# A nanobody against epoxyqueuosine reductase

An isoleucine in a helix, flanked by a lysine and an alanine, marks the site on epoxyqueuosine reductase from Clostridia that this nanobody is modelled to cover. The structures are computed, and every verdict on binding is a prediction drawn from a modelled interface, not a measurement.

Target sequence: MASNAEILKEKIIEWGASKVAFANAGDYLPAYFKNLKYAVSIAVRLSDAIIDEIKDAPTHTYFHHYKAVNALIDNITLRASLLIQDWGYLAAAIPASQTVKTSEDLYTGIFQHKTAANLSGLGWIGKSGLLITPEYGPRVRLGTILTDMELPGTEDIHNTDCKGCNICKIACPAMAITGKNWYKGVQRSEIIDAEACSKYMNTNFKHIGRGSVCGICMNVCPHGKNINKRKMERV

Starting nanobody: QVQLVESGGGLVQAGGSLRLSCAASGITLSSFYTAWYRQDPGKQRALVARISEGGSTNYDDSVKGRFTISRDNAKNTVHLQMNSLKPEDTAVYYCNAVYPSDRTDYWGQGTQVTVSS

Modelled complex:
């Protein structure tokens, strides 16, 4: 007999997600969400053909793809939240495009899509500051639903698996990436200079999505280049 | 066999200039990200300047306006023109080439730059 959690995972994958995992987020939620202590974390794979176009700058194609995948995520998380509600629970779909400022610590500030993804074991935080999945590397967009429906959540926090790789550091045109490995409790400024990254995009990529996208560190990450081999197995 | 060989280091007085060169063999630098790092005694290597395979250049704030990275594809070399040198620029300078997306990277042996006051 399939549980609500199993049915939810199957539906989310059917609706277009590439990965789904669950977490008990209660210890990490801000007070205004404390009653929705379980997280559903989803990842939607980006197009390799589009990410491979990114060289020294983002592309208009990448900006449109980014928006389209965010819209798909919003559709999936809405459908999932409505299904959870039909089962008699509360659910809040978090907008794919969060507008709040990121915090210095992934777990003590605003609960972000990356927080849910890392806590649920979808992936680790790379030297680039991106969420790195084993299957797709950083070539994903993330979505989150918070709910009071009990999920078989895990505390499956992975320290970074970047080890000695520094390709994102050398590739970053903002020179924003320090090359330090992420671990739980590290300050974001020890990993990436987010202000330098943002300023560079706003200054040099203004003509593409008003400087809201880059993708160079995503393009160069080797974890994203192995994905086609793993995907062949699901056919 | 891949080699990166730095040259052009040495002793120079403050305010002076040096031009570092990195000659590559066994690889074509235009397919790589190429960079200059420097290492102060007792510290980790710090990225100073880099040039992408497409020729885009970027610099650490401490050297902007004073240092220029360039690549000569015909000679398969990358250069660091270092002007207005300061004592704090004293370090071992390393050439680094990184192939996008497969974690293959290469390092030179380093060249000492010493800036006296």

Residues are numbered sequentially along each chain, not by an antibody convention. The isoleucine is the target's Ile170, which shares a helical stretch with Ile167, Lys169 and Ala171. The loop that follows carries Pro173 and Met175. Val220 and Pro222 offer more nonpolar surface, and the loop residues Asp56 and Lys225 supply charges.

In the starting model, the nanobody's Tyr33 and Ala35 in CDR1 and Val98 in CDR3 gather around Ile170, while framework Leu47 meets Met175. In CDR2, Arg50 and Asn58 form hydrogen bonds to the target's backbone, and Ser52 forms one to Asp56. Each trial edits the parent, meaning the best design so far, and is compared with it.

Trial 1. Changing tyrosine 33 to tryptophan in CDR1 and arginine 103 to glutamate in CDR3 makes predicted affinity fall sharply. In the parent, Tyr33 lies against the target's Ile170, Ala171 and Val220, while Arg103 rests on Cys165, Pro222 and His223 and hydrogen-bonds to the histidine. The variant cannot be placed reliably, so its contacts are unknown. One edit enlarges a ring and the other reverses a charge, and this trial cannot divide the blame between them. Both are discarded.

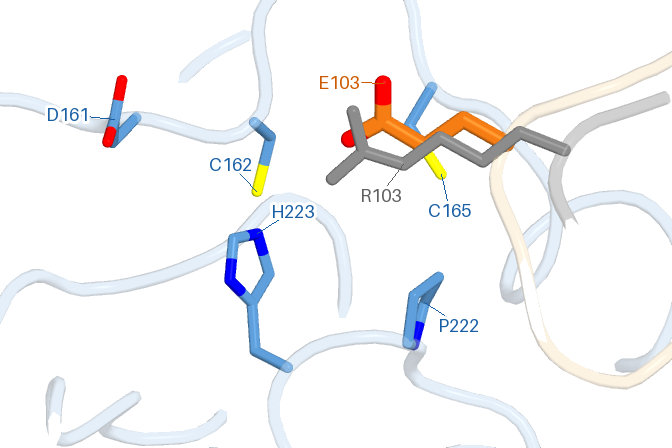
Arginine 103 to glutamate near the target's Cys165, Pro222 and His223, with the old side chain gray, the new one orange and target residues blue. Throughout, dashed lines are the polar contacts of just the one model drawn; the discussion ignores those that don't recur across predictions.

Trial 2. The edit of asparagine 58 to valine, in CDR2, is strongly disfavored by the calculation. The parent's Asn58 hydrogen-bonds to the backbone of the target's Pro173 and lies against both that proline and Met175. With valine, no dependable binding arrangement emerges. Its side chain cannot form a hydrogen bond, which suggests that nonpolar contact is a poor substitute for the amide here. Asn58 stays.

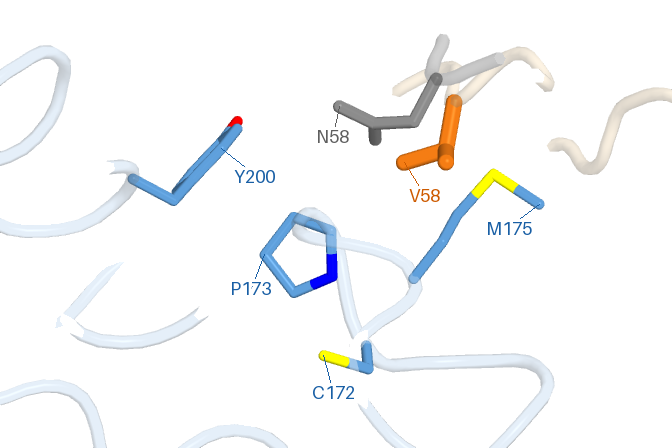
Asparagine 58 to valine, beside the target's Cys172, Pro173, Met175 and Tyr200.

Trial 3. With arginine 103 to leucine as its only edit, the design ranks lower. Leucine keeps the contact with the target's Pro222 but gives up Cys165 and His223, including the hydrogen bond. A branched hydrocarbon apparently offers too little in exchange for the reach and polar tip of arginine in this parent. The edit is dropped.

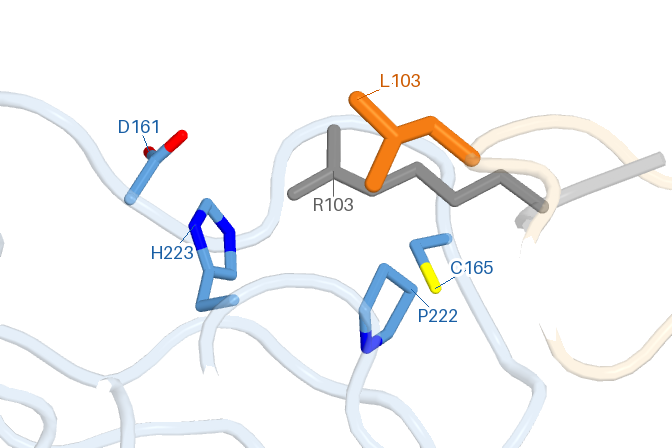
Arginine 103 to leucine, with the target's Cys165, Pro222 and His223.

Trial 4. Predicted affinity rises on changing proline 100 to valine in CDR3. The proline only grazes the target's Ile167, whereas valine settles against both Ile167 and Val220. Its neighbors adjust: the nanobody's Val98 leaves Ile167, and Arg103 reaches that residue while lying less closely against His223. The likely benefit is a better fit between aliphatic side chains, although removing proline also frees the loop's backbone. This design becomes the parent.

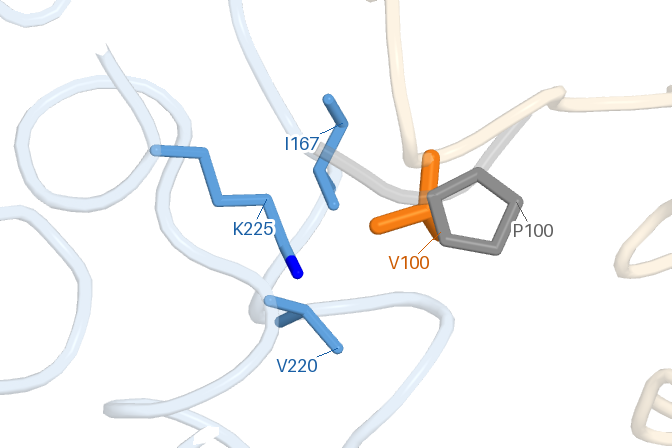
Proline 100 to valine, near the target's Ile167, Val220 and Lys225.

Trial 5. Changing serine 56 to valine in CDR2 gives a design that ranks higher. Both side chains lie against the target's Asp56, and elsewhere the nanobody's Val98 regains its contact with Ile167. Valine may cover more of the aspartate's carbon atoms while the nanobody's Ser52 supplies the hydrogen bond, but the contacts do not clearly explain the gain. Val56 is carried forward.

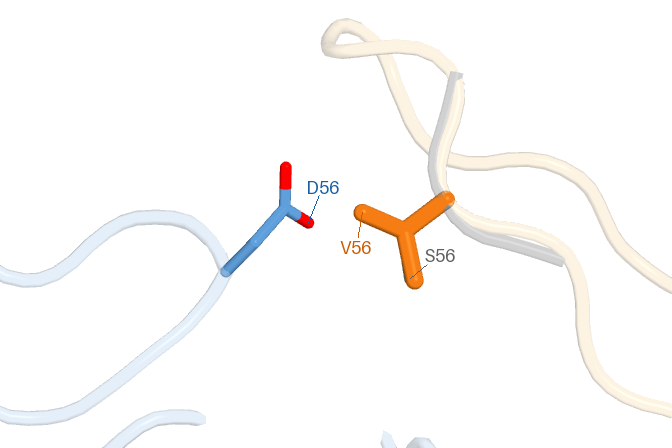
Serine 56 to valine in the nanobody, beside the target's Asp56.

Trial 6. Two CDR3 edits, serine 101 to glutamate and arginine 103 to alanine, are together favored by the calculation. Ser101 hardly reaches the target's Lys225, but glutamate forms a salt bridge with it. Ala103 retains Pro222 while giving up the arginine's contact with Ile167 and its hydrogen bond to His223. The pair makes the loop more negative near a lysine, a plausible advantage, though neither edit can be credited separately. Both enter the parent.

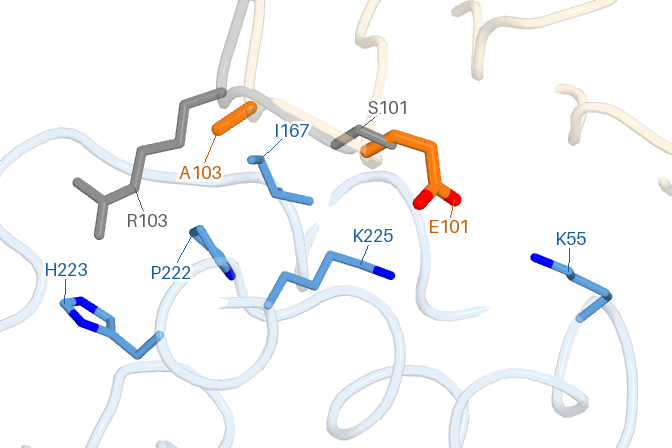
Serine 101 to glutamate and arginine 103 to alanine, with the target's Ile167, Pro222, His223 and Lys225.

Trial 7. The edit of tyrosine 33 to serine brings a large fall in predicted affinity. In the current parent the ring covers the target's Ile170 and Ala171, and without it the model finds no trustworthy placement for the nanobody. Serine retains a hydroxyl but little nonpolar surface, so it probably leaves this hydrophobic patch poorly covered. Tyr33 is retained.

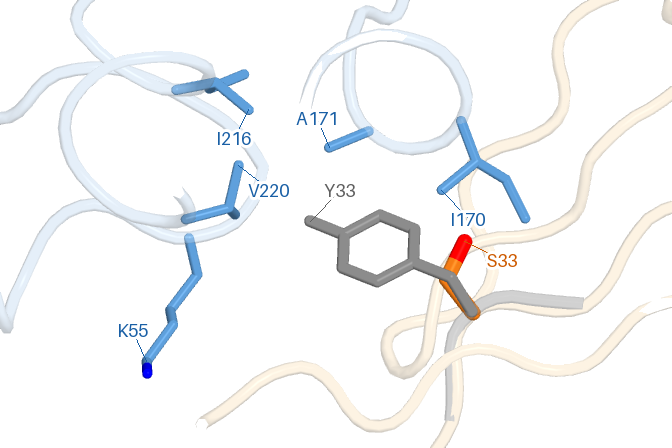
Tyrosine 33 to serine, with the variant laid onto the parent's pose near the target's Ile170, Ala171 and Val220.

Trial 8. Tried alone, tyrosine 33 to tryptophan ranks far lower than the parent. Tryptophan meets the same target residues, Ile170 and Ala171, so the contacts do not account for the loss. The larger double ring may fit the available space badly. This edit could therefore have been enough to spoil trial 1, although the parent was different there. It is again set aside.

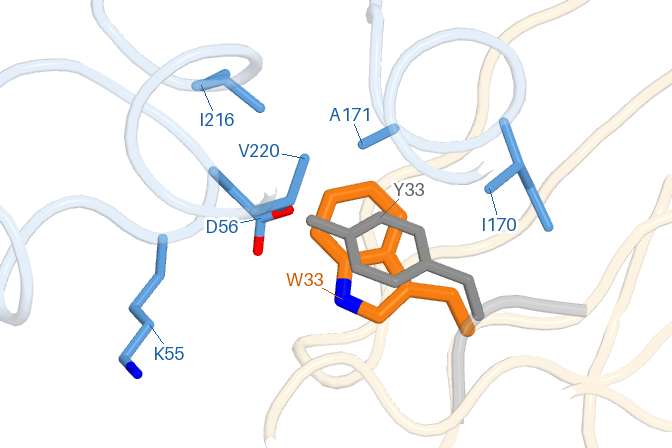
Tyrosine 33 to tryptophan, among the target's Ile170, Ala171, Ile216 and Val220.

Trial 9. The calculation strongly disfavors arginine 50 to asparagine in CDR2 combined with valine 100 to phenylalanine in CDR3. The parent's Arg50 hydrogen-bonds to the backbone of the target's Ile170 and Ala171, and Val100 fits against Ile167 and Val220. The variant has no reliable pose. Asparagine may be too short to reach those backbone groups, and phenylalanine may crowd the space that valine fills, but the two effects cannot be separated. Neither edit is kept.

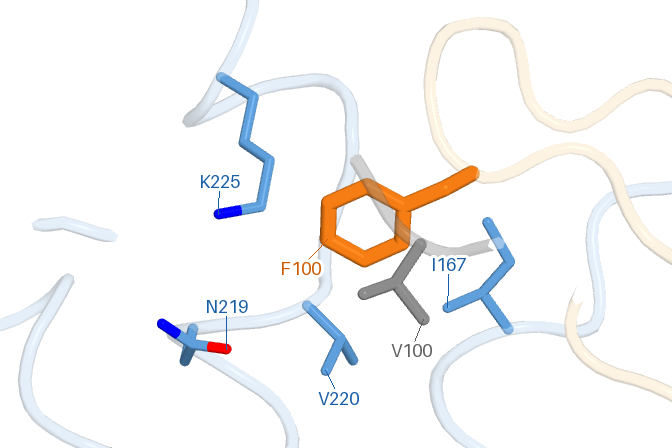
Valine 100 to phenylalanine, near the target's Ile167, Val220 and Lys225.

Trial 10. Predicted affinity is about unchanged by tyrosine 59 to phenylalanine in CDR2 together with glutamate 101 to aspartate in CDR3. Either ring at position 59 only brushes the target's Met175. The shorter aspartate loses the salt bridge and has just a marginal contact with Lys225. Unless the edits offset each other, the bridge itself seems dispensable, perhaps because a nearby negative charge serves as well. The parent stands.

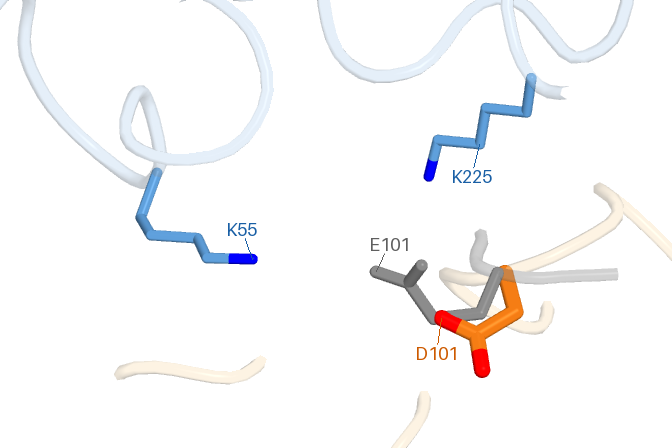
Glutamate 101 to aspartate, with the target's Lys55 and Lys225.

Trial 11. With tyrosine 59 to tryptophan, the design ranks about level with the parent. The larger ring, like the original, makes only glancing contact with the target's Met175. This position appears to sit at the margin of the interface, where the choice of aromatic side chain matters little. Tyr59 remains.

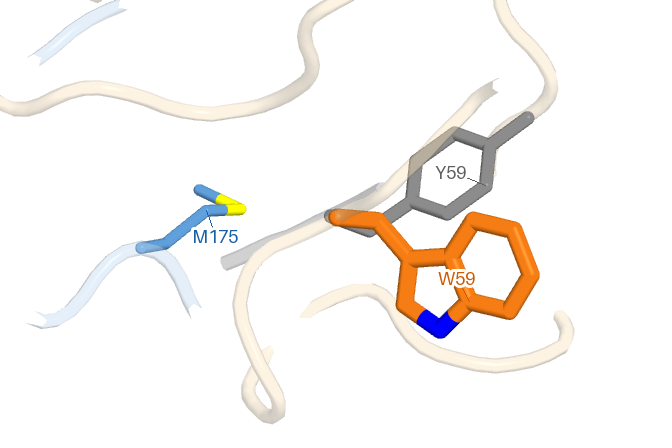
Tyrosine 59 to tryptophan, beside the target's Met175.

Trial 12. Changing alanine 103 to tyrosine lowers predicted affinity. Alanine touches only the target's Pro222, whereas tyrosine also reaches Ile167, Val220 and Lys225 and hydrogen-bonds to Lys225 and the backbone of Val220. Meanwhile the nanobody's Val98 loses Ile167. The ring may intrude on surface that other CDR3 residues already serve, showing that added contacts need not improve a design. Ala103 is kept.

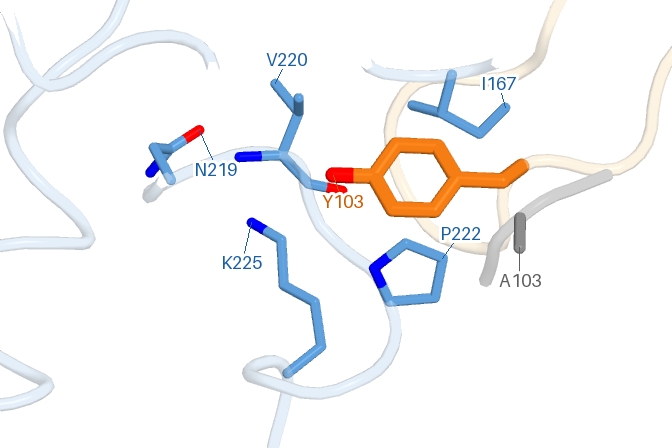
Alanine 103 to tyrosine, among the target's Ile167, Val220, Pro222 and Lys225.

Trial 13. The calculation is roughly indifferent to the edit of tyrosine 33 to isoleucine. Isoleucine covers the target's Ile170 and Ala171 as tyrosine does, although the nanobody's Arg50 loses its hydrogen bond to the Ala171 backbone. Taken with serine and tryptophan, this suggests that position 33 needs nonpolar bulk within a limited size range, and that it need not be aromatic. With no gain, the parent is unchanged.

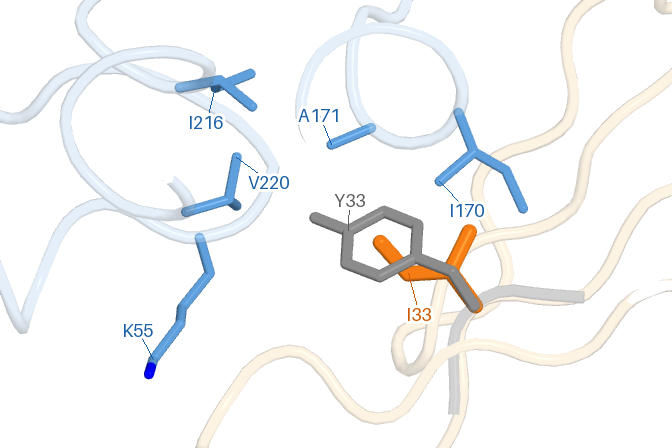
Tyrosine 33 to isoleucine, near the target's Ile170, Ala171 and Val220.

Trial 14. A design with threonine 34 to proline in CDR1 and asparagine 58 to methionine in CDR2 ranks far lower. Thr34 skims the target's Ile170, while proline has no consistent contact. Methionine lies against Cys172, Pro173 and Met175 but lacks the hydrogen bond to the Pro173 backbone. The whole nanobody shifts: Ala35 leaves Ile170, Leu47 leaves the contact it has in the parent with Lys169, and Arg50 presses against Ile170 while losing its bond to Ala171. Either the missing amide or a backbone distorted by proline could be responsible. Both edits are discarded.

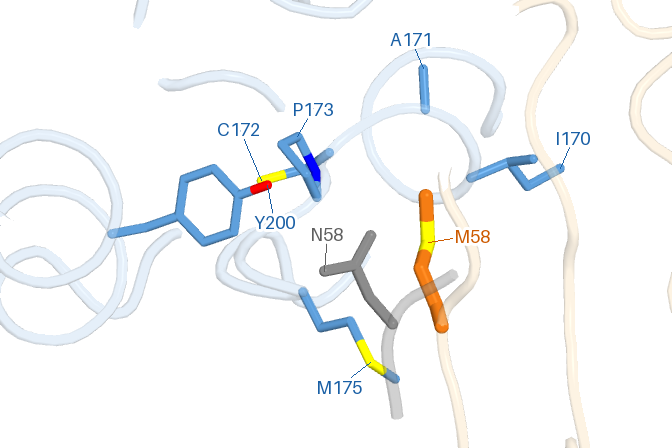
Asparagine 58 to methionine, with the target's Cys172, Pro173, Met175 and Tyr200.

Trial 15. Predicted affinity falls steeply on changing asparagine 58 to histidine. Histidine still touches the target's Pro173, and it gains a contact and a hydrogen bond with Tyr200, but it loses Met175 and the bond to the Pro173 backbone. The nanobody's Arg50 lies closer against Ile170 and Ala171, and Leu47 parts from Lys169. A hydrogen bond to a different partner does not appear to replace the original, which points to the size and geometry of asparagine as well as its polarity. The edit is not kept.

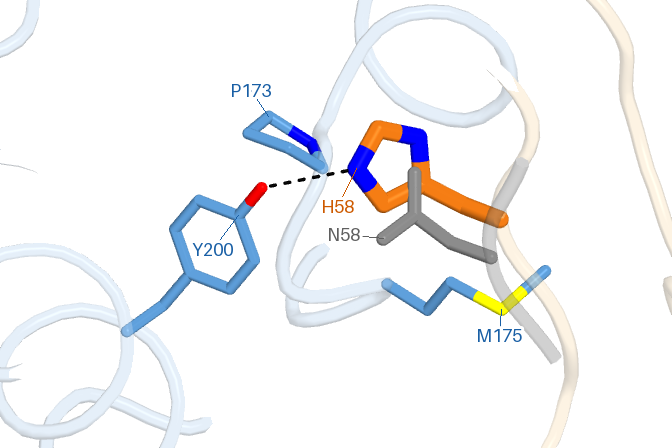
Asparagine 58 to histidine, beside the target's Pro173, Met175 and Tyr200.

The best design overall comes from trial 6. It carries serine 56 to valine, proline 100 to valine, serine 101 to glutamate and arginine 103 to alanine. It ranks far higher than the starting nanobody, and its interface is predicted with confidence.

Final nanobody: QVQLVESGGGLVQAGGSLRLSCAASGITLSSFYTAWYRQDPGKQRALVARISEGGVTNYDDSVKGRFTISRDNAKNTVHLQMNSLKPEDTAVYYCNAVYVEDATDYWGQGTQVTVSS

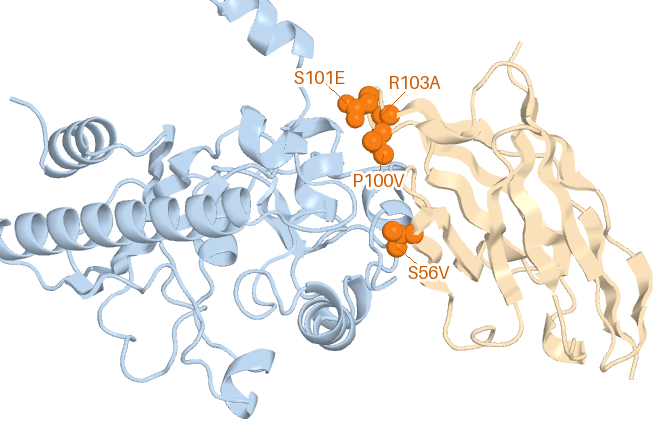
The final complex, with the target pale blue, the nanobody pale orange and the side chains that differ from the start shown as orange spheres.

Against this target, the predictions favor well-fitted nonpolar cover over Ile167, Ile170, Ala171 and Val220. On the nanobody, this means tyrosine or isoleucine at position 33 and valine at 100, supported by Ala35 and Val98, with Leu47 against the target's Lys169 and Met175. They also favor keeping hydrogen bonds to the target's backbone, most clearly from Asn58 to Pro173. Arg50 is worth retaining for its similar bonds, though it is never edited alone.

Around that core, the calculation prefers valine at position 56, beside Ser52 and facing the target's Asp56. It also prefers an acidic residue at 101, near Lys225, paired with a small alanine at 103. Position 59 tolerates the aromatic rings tried. The choices it disfavors are serine or tryptophan at 33, leucine or tyrosine at 103, and every tested replacement of Asn58.